# Fitting a minibinder to the helical face of serine O-acetyltransferase

The surface to be covered is a largely hydrophobic stretch at the start of the target chain, a serine O-acetyltransferase from Pseudomonadota. It consists of two helical segments and the short loop between them. The binder has 87 residues, with two helices and a small sheet. Nothing here is measured: structures and outcomes alike are computed.

Target sequence: MVNKFLSLGRFFYSSRLFVLGELIRISIRLIFGCSIDPRTKIGKDVVFGYNGIGIVIHPNVVIGNNVTIAQNCTIGGKFGCKRLPEISDNVYIGAGAVIIGDVKIGDGAVIGANAVVTKSVPSNITVVGVPAREIKK

Starting binder: SEEAFEALIRMLAALEEEFERNPFSQSDKNKLTVKKDGNSFSVKITANGKTFVFEIDKDEAEGKSPSEALAILVEKMIEAIEEAAES

The two are predicted to dock like this:
């Protein structure tokens, strides 16, 4: 269970057992096939699809509570941009989605599969496509 | 396999050595000790006054790749921490 590994890694880093924290970080990459740093600020009840397979999250990304991140998602930096994405509570991120740059994903937003998000998404809005756009009613 | 068990031994020896070299690891409260006993080894970790211990036997790594052996090591750590929390 990738969440148990993340919790253990965070325990080691916060206990200043940095070598063991690094062991866990590397183990997550090798065992689950994802790049998620235990030091990343991740809220409660976050679900990583298929134990995180193919997920890449920059360590300085912020993820809120009750977030689902499907497999093969990328959440990270954009070339020329120093700020990282911030994911609010209750967000669903579909398989293969890319969220990059200085963007905020609002509470309850839904990111469609394979969407490429380069602009902030308001609360409770669903976006799809490349580039990601709000679904019209 | 023997190769997976030997990889674990080398990795734990490297971790123990790194712990001794790292200034932040030399706290009285934070310690890592590896003890070998023939076909097994015991790992003792002390963090902030809490101690947990786990053992890995050669038979547990038999037929495993190095990455599978690493998963066994981490799963043992998780189990030891959970058991210590219950005491």
């Amino acid at each position: 269970m990738v969440n148990k590994f993340l919790s253990l890694g965070r325990f080691f880093y916060s206990s200043r057992l940095f070598v063991l924290g690094e062991l866990i970080r590397i183990s997550i990459r090798l065992i689950f096939g994802c790049s998620i740093d235990p030091r990343t600020k991740i809220g409660k009840d976050v679900v990583f699809g298929y134990n995180g397979i193919g997920i890449v999250i920059h360590p300085n990304v912020v993820i809120g509570n009750n977030v689902t991140i499907a497999q093969n998602c990328t959440i990270g930096g954009k070339f020329g941009c120093k700020r990282l994405p911030e994911i609010s509570d209750n967000v669903y991120i579909g398989a293969g989605a890319v969220i990059i740059g200085d963007v905020k994903i609002g509470d309850g937003a839904v990111i469609g599969a394979n969407a490429v998000v380069t602009k902030s998404v308001p609360s409770n809005i669903t976006v799809v496509g490349v580039p990601a756009r709000e679904i019209k009613k | 396999s023997e190769e997976a068990f030997e990889a674990l031994i080398r990795m734990l020896a490297a971790l123990e050595e790194e712990f001794e070299r790292n200034p932040f690891s030399q706290s009285d409260k934070n310690k890592l000790t590896v003890k070998k006993d023939g076909n097994s080894f015991s790992v003792k970790i002390t963090a902030n006054g809490k101690t947990f211990v786990f053992e890995i036997d050669k038979d547990e790594a038999e037929g495993k790749s190095p990455s599978e052996a690493l998963a066994i090591l981490v799963e043992k750590m998780i189990e030891a921490i959970e058991e210590a929390a219950e005491s």

The starting design has no reliably predicted position on the target. Each candidate mutates the running best binder and is compared with it.

## The second helix and the rim of the interface

The first candidate changes alanine 7 to glutamine and serine 67 to arginine, for a predicted gain. A defined complex appears, with binder Arg67, in the second helix, lying against target Leu30 and Ile31. Arginine's long stem can cover hydrophobic groups while its charge stays in water. Binder Gln7 makes no lasting contact, though neither mutation is tested alone. Both enter the running best.

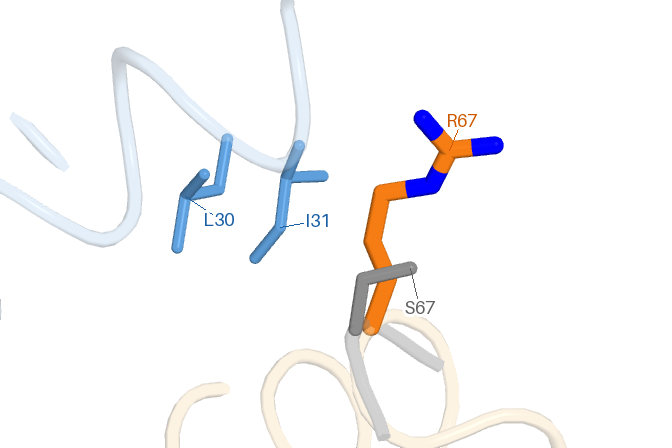
Binder serine 67 (gray) to arginine (orange), with target Leu30 and Ile31 (blue). Only one of the repeated predictions is pictured each time, with dashes for its possible hydrogen bonds; the text follows the consensus of the predictions, so the two can differ.

With phenylalanine 19 to leucine and asparagine 48 to leucine, computed binding goes down. Binder Phe19, in the first helix, rests on target Leu17, and loop residue Asn48 hydrogen-bonds to target Ser15. Leucine offers neither the ring nor the amide, and the binder's placement becomes uncertain.

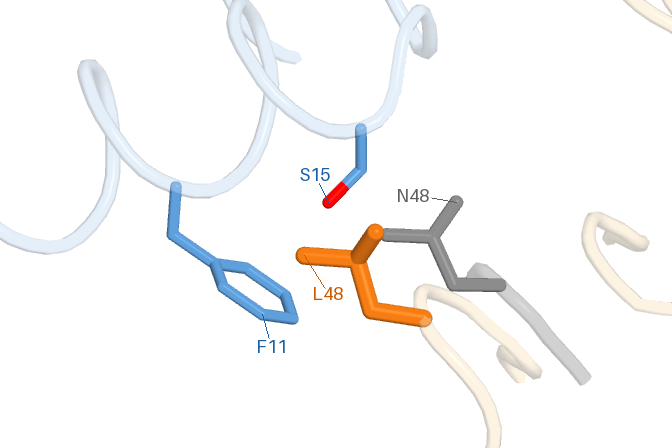
Binder asparagine 48 to leucine, near target Phe11 and Ser15.

The next candidate combines methionine 11 to asparagine, phenylalanine 24 to glutamine, asparagine 48 to tyrosine and isoleucine 78 to serine, and is inferior by the score. Binder Met11 covers target Leu23, while binder Ile78 covers target Lys4, Phe5 and Leu8. Small polar replacements probably leave these surfaces bare, and no dependable complex emerges.

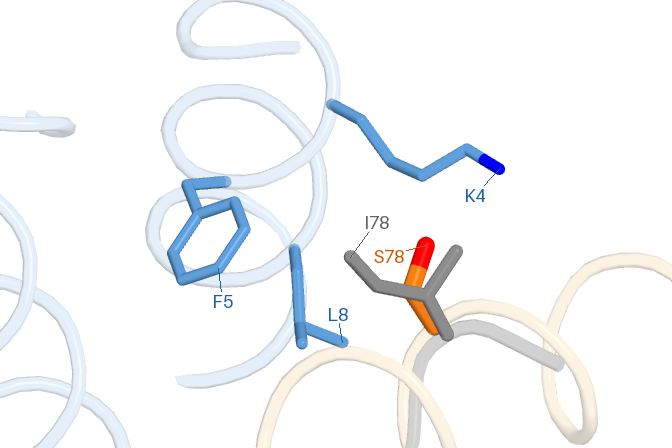
Binder isoleucine 78 to serine, facing target Lys4, Phe5 and Leu8.

Changing alanine 71 to serine, isoleucine 78 to lysine and glutamate 82 to arginine brings a large predicted loss. Binder Glu82 forms a salt bridge with target Lys4; the candidate removes it and puts two positive charges nearby. Repulsion may explain the unresolved docking, as may a hydroxyl beside target Ile31, where binder Ala71 sits.

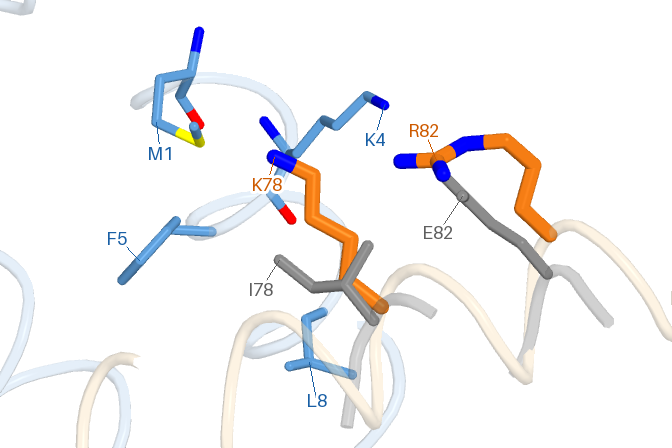
Binder isoleucine 78 to lysine and glutamate 82 to arginine, overlaid on the earlier pose beside target Met1, Lys4, Phe5 and Leu8.

Asparagine 30 to tyrosine, paired with arginine 67 to methionine, is predicted to destabilize the complex strongly, leaving no clear arrangement. Binder Asn30 only grazes target Ser15 and Leu17, and a ring may not fit there. Methionine could in principle cover target Leu30 and Ile31 as binder Arg67 does, so the cause stays open.

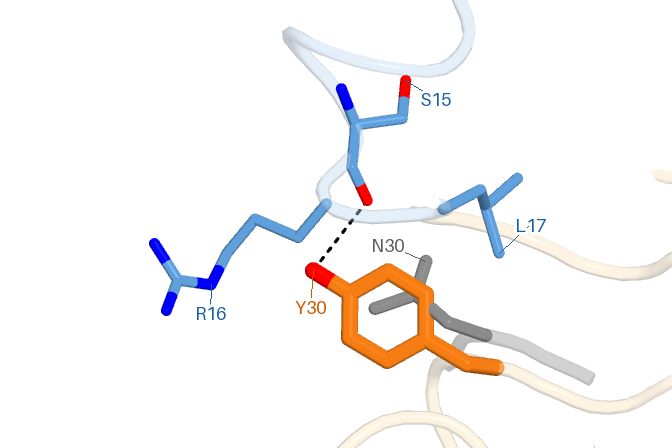
Binder asparagine 30 to tyrosine, beside target Ser15, Arg16 and Leu17.

## The sheet and the hydrophobic center

Alanine 47 to proline with alanine 71 to glycine gives a predicted loss. These binder alanines touch target Phe11 and Ile31, respectively. Proline removes a backbone hydrogen-bond donor from a strand, and glycine loosens a helix, so the uncertain docking may reflect a weakened fold.

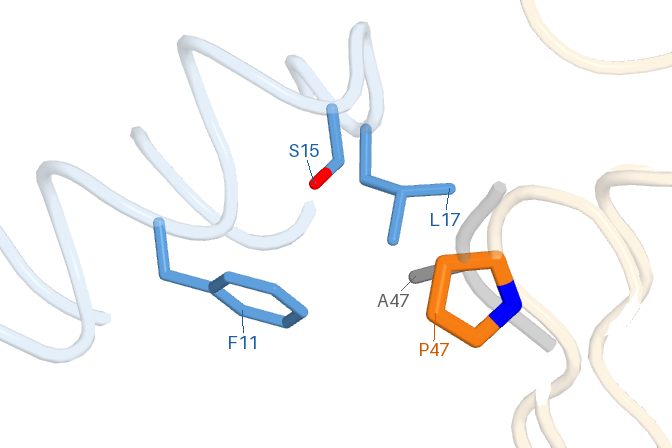
Binder alanine 47 to proline, near target Phe11, Ser15 and Leu17.

When methionine 11 goes to phenylalanine and phenylalanine 52 to leucine, computed binding drops sharply. Binder Met11 meets target Leu23 with a flexible chain, and the sheet's Phe52 meets target Phe11 with a ring. Both replacements are hydrophobic, yet no reliable complex remains, suggesting that shape matters too.

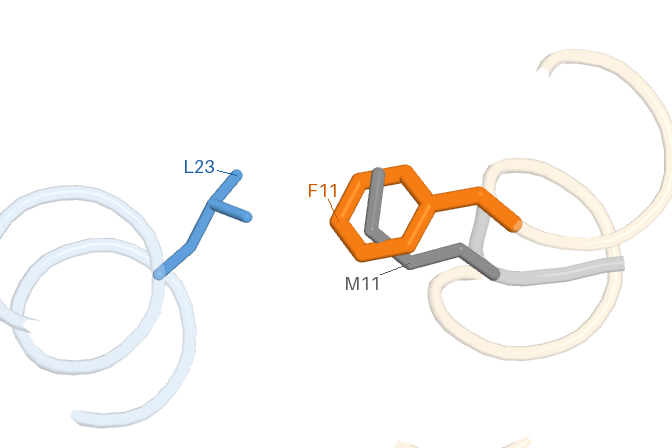
Binder methionine 11 to phenylalanine, opposite target Leu23.

Asparagine 39 to glycine, threonine 46 to isoleucine, glutamate 55 to threonine and valine 74 to methionine together are far inferior by the score. Of these binder positions, only Val74 packs firmly, against target Phe5 and Ile24. A longer chain might crowd that spot, which would account for the uncertain placement.

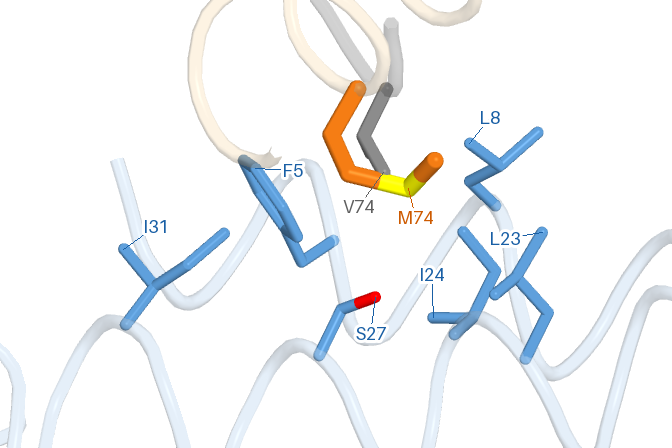
Binder valine 74 to methionine, among target Phe5, Leu8, Ile24 and Ser27.

For isoleucine 45 to arginine with isoleucine 81 to leucine, the result is a large predicted loss. Binder Ile45 reaches from the sheet to target Phe12 and Leu20, and binder Ile81 meets target Phe11 and Phe12. Burying a charge at 45 is the likelier reason that docking becomes unreliable.

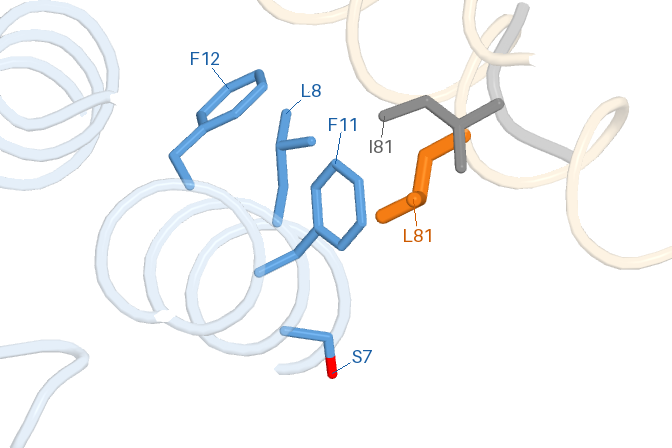
Binder isoleucine 81 to leucine, beside target Leu8, Phe11 and Phe12.

Pairing threonine 46 to isoleucine with valine 74 to leucine sends computed binding far down, without a settled complex. Binder Thr46 only brushes target Leu17, so crowding at target Phe5 and Ile24 is again plausible. However, both candidates that enlarge binder Val74 also carry Ile46, so the effects cannot be separated.

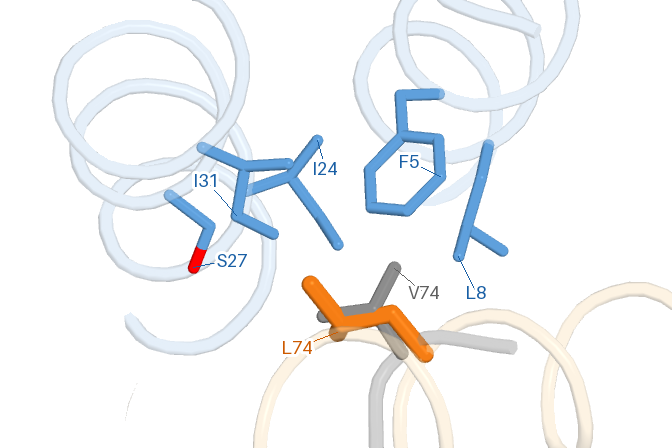
Binder valine 74 to leucine, among target Phe5, Leu8, Ile24 and Ile31.

Phenylalanine 24 to tryptophan plus isoleucine 78 to glutamine is predicted to destabilize the complex greatly. Binder Phe24 hardly reaches target Phe18, whereas binder Ile78 covers target Phe5 and Leu8. As with serine and lysine, a polar group at 78 accompanies uncertain docking, suggesting a need for hydrocarbon there.

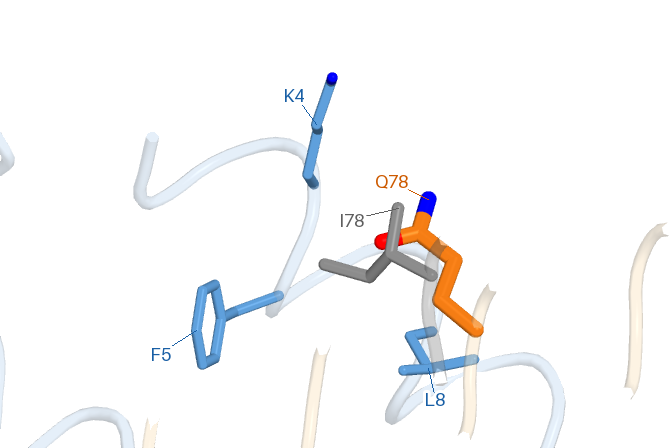
Binder isoleucine 78 to glutamine, facing target Lys4, Phe5 and Leu8.

## Along the second helix

Alanine 71 to phenylalanine and isoleucine 81 to phenylalanine make a candidate that is superior by the score. Binder Phe71 keeps alanine's contact with target Ile31 and adds Met1 and Phe5, apparently filling spare room. Binder Phe81 stays on target Phe11 while trading Phe12 for Leu8. Elsewhere, binder Asn30 gains a hydrogen bond to the backbone of target Ser15. Both rings join the running best.

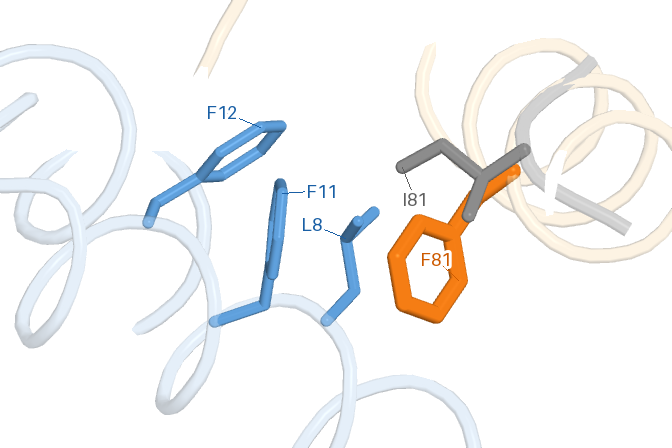
Binder isoleucine 81 to phenylalanine, with target Leu8, Phe11 and Phe12.

Changing phenylalanine 52 to tyrosine, leucine 70 to alanine, leucine 73 to aspartate and methionine 77 to arginine produces a large predicted loss. Binder Met77 covers target Leu8 and Phe12, binder Leu70 meets target Ser27, and binder Leu73 skims target Leu23. Two charges and a shortened side chain probably spoil this mostly nonpolar face, and the docking is unresolved.

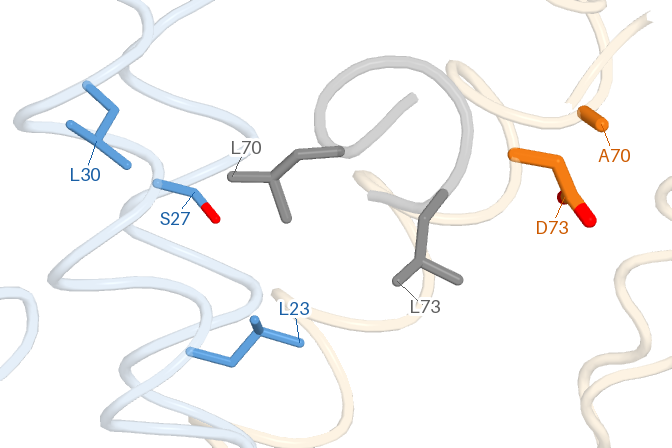
Binder leucine 70 to alanine and leucine 73 to aspartate, overlaid on the earlier pose near target Leu23, Ser27 and Leu30.

With glutamate 75 to tryptophan, phenylalanine 81 to isoleucine and glutamate 82 to glutamine, computed binding falls steeply. The binder gives up its ring against target Leu8 and Phe11 and its salt bridge to target Lys4, while adding bulk near target Met1. Any of these could explain why its position is no longer clear.

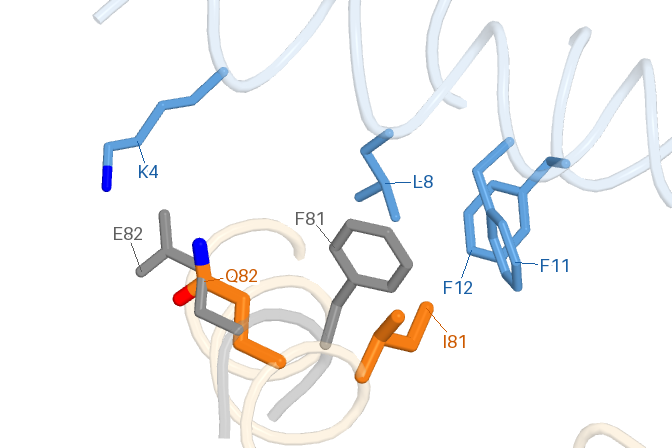
Binder phenylalanine 81 to isoleucine and glutamate 82 to glutamine, with target Lys4, Leu8, Phe11 and Phe12.

Alanine 47 to glycine with leucine 70 to isoleucine leaves computed binding about level. Binder Gly47 only skims target Phe11 and Ser15, where alanine packs on Phe11 and Leu17. Binder Ile70 leaves target Ser27 and brushes Leu23. The thinner packing seems tolerable, but the running best is unchanged.

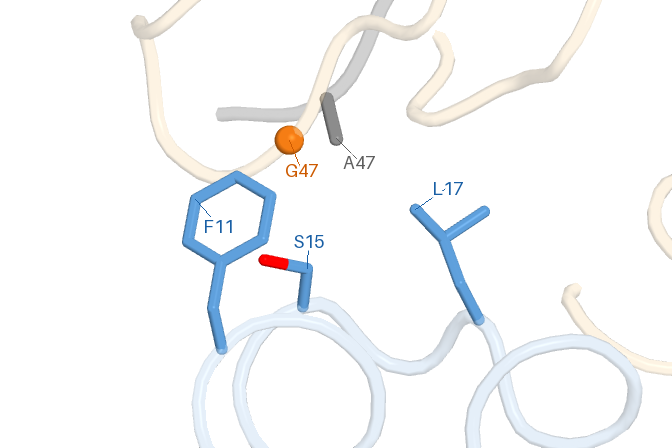
Binder alanine 47 to glycine, near target Phe11, Ser15 and Leu17.

## Around the target's loop

Leucine 12 to methionine, phenylalanine 19 to histidine and asparagine 39 to glycine together yield a large predicted gain. Binder His19 keeps target Leu17 and Val19 but releases Leu20; binder Met12 lightly touches target Leu20 and Leu23, and binder Gly39 has no steady partner.

The surroundings also shift. Binder Leu15 and Leu32 now meet target Leu23 and Leu20, respectively, and binder Phe24 makes a backbone hydrogen bond to target Arg16. A smaller, more polar ring may let the binder settle better around the loop, although no mutation is isolated. All three are carried forward.

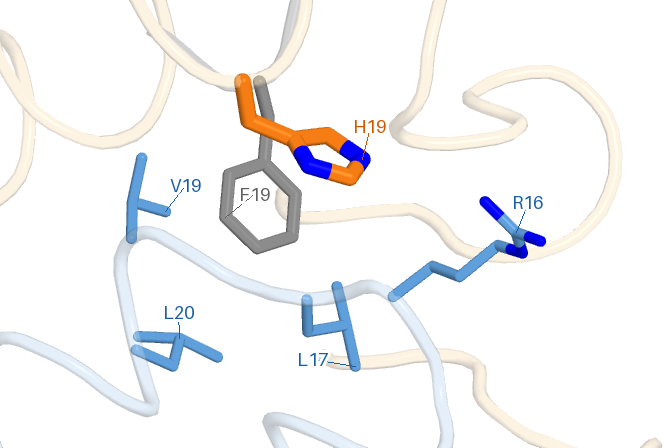
Binder phenylalanine 19 to histidine, beside target Arg16, Leu17, Val19 and Leu20.

Asparagine 22 to proline with glutamine 26 to leucine is predicted to destabilize the complex markedly. In this binder loop, Gln26 lies against target Arg16 and Asn22 grazes target Phe18; neither replacement holds a contact. Binder Glu18 and His19 also lose target Val19, perhaps because the altered loop displaces the neighboring helix.

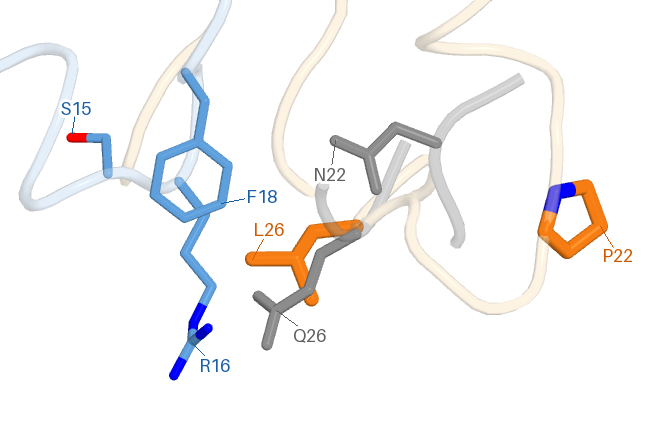
Binder glutamine 26 to leucine and asparagine 22 to proline, near target Ser15, Arg16 and Phe18.

A candidate with serine 25 to glutamate, isoleucine 45 to serine, asparagine 48 to glutamine and phenylalanine 52 to leucine is far inferior by the score. Binder Glu25 gains a hydrogen bond to the backbone of target Val19, and binder Gln48 bonds to target Ser14 and Ser15. But binder Ser45 scarcely reaches target Phe12 and Leu20, and binder Leu52 trades target Phe11 for Phe12. New hydrogen bonds at the rim apparently cannot repay lost central packing.

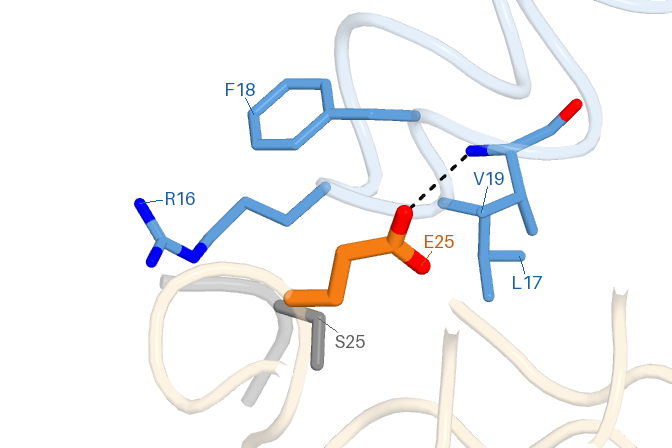
Binder serine 25 to glutamate, with target Arg16, Leu17, Phe18 and Val19.

Computed binding responds to glutamate 3 to serine, serine 25 to glycine, asparagine 48 to glycine and lysine 50 to leucine by going up. Binder Leu50 packs against target Phe11, where lysine has no steady contact, and binder Phe52 adds target Phe12. Binder Gly48 gives up the hydrogen bond to target Ser15, showing that it is dispensable here. Binder Gly25 only brushes target Arg16, and binder Ser3 has no lasting contact. Better coverage of the target's rings is a plausible cause, and all four mutations are kept.

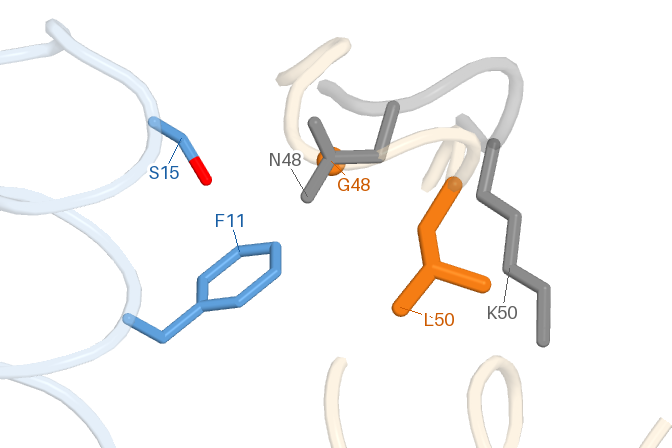
Binder asparagine 48 to glycine and lysine 50 to leucine, with target Phe11 and Ser15.

## What the target wants from a binder

This last candidate is the best overall, with a confidently modelled interface and a large predicted gain over the start.

Final binder: SESAFEQLIRMMAALEEEHERNPFGQSDKNKLTVKKDGGSFSVKITAGGLTFVFEIDKDEAEGKSPREALFILVEKMIEAFEEAAES

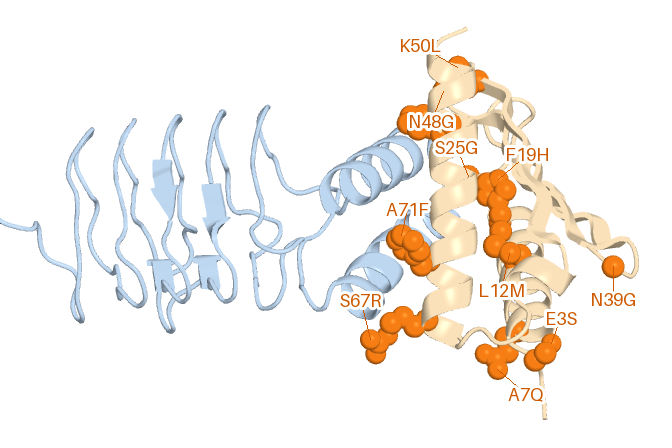
The final complex, with the target pale blue, the binder pale orange and side chains that differ from the start as orange spheres.

The predictions favor close hydrophobic coverage of target Phe5, Leu8, Phe11 and Phe12. The binder's second helix supplies rings at 71 and 81, compact valine at 74, and nonpolar Met77 and Ile78. Its sheet adds Ile45, Ala47, Leu50 and Phe52. At the edges, binder Arg67 and Leu70 cover target Ile31, and binder Glu82 pairs with target Lys4.

Around the target's loop, the favored design places binder His19 against target Leu17 and Val19, binder Met11 and Leu15 against target Leu23, and a backbone hydrogen bond from binder Phe24 to target Arg16.

Since mutations always come in groups, the cautions are inferences. The predictions argue against polar or charged side chains at binder positions 45, 77 and 78, losing the negative charge at 82, enlarging Val74, or disturbing Asn22 and Gln26. Above all, they disfavor exchanging central hydrophobic packing for hydrogen bonds at the rim.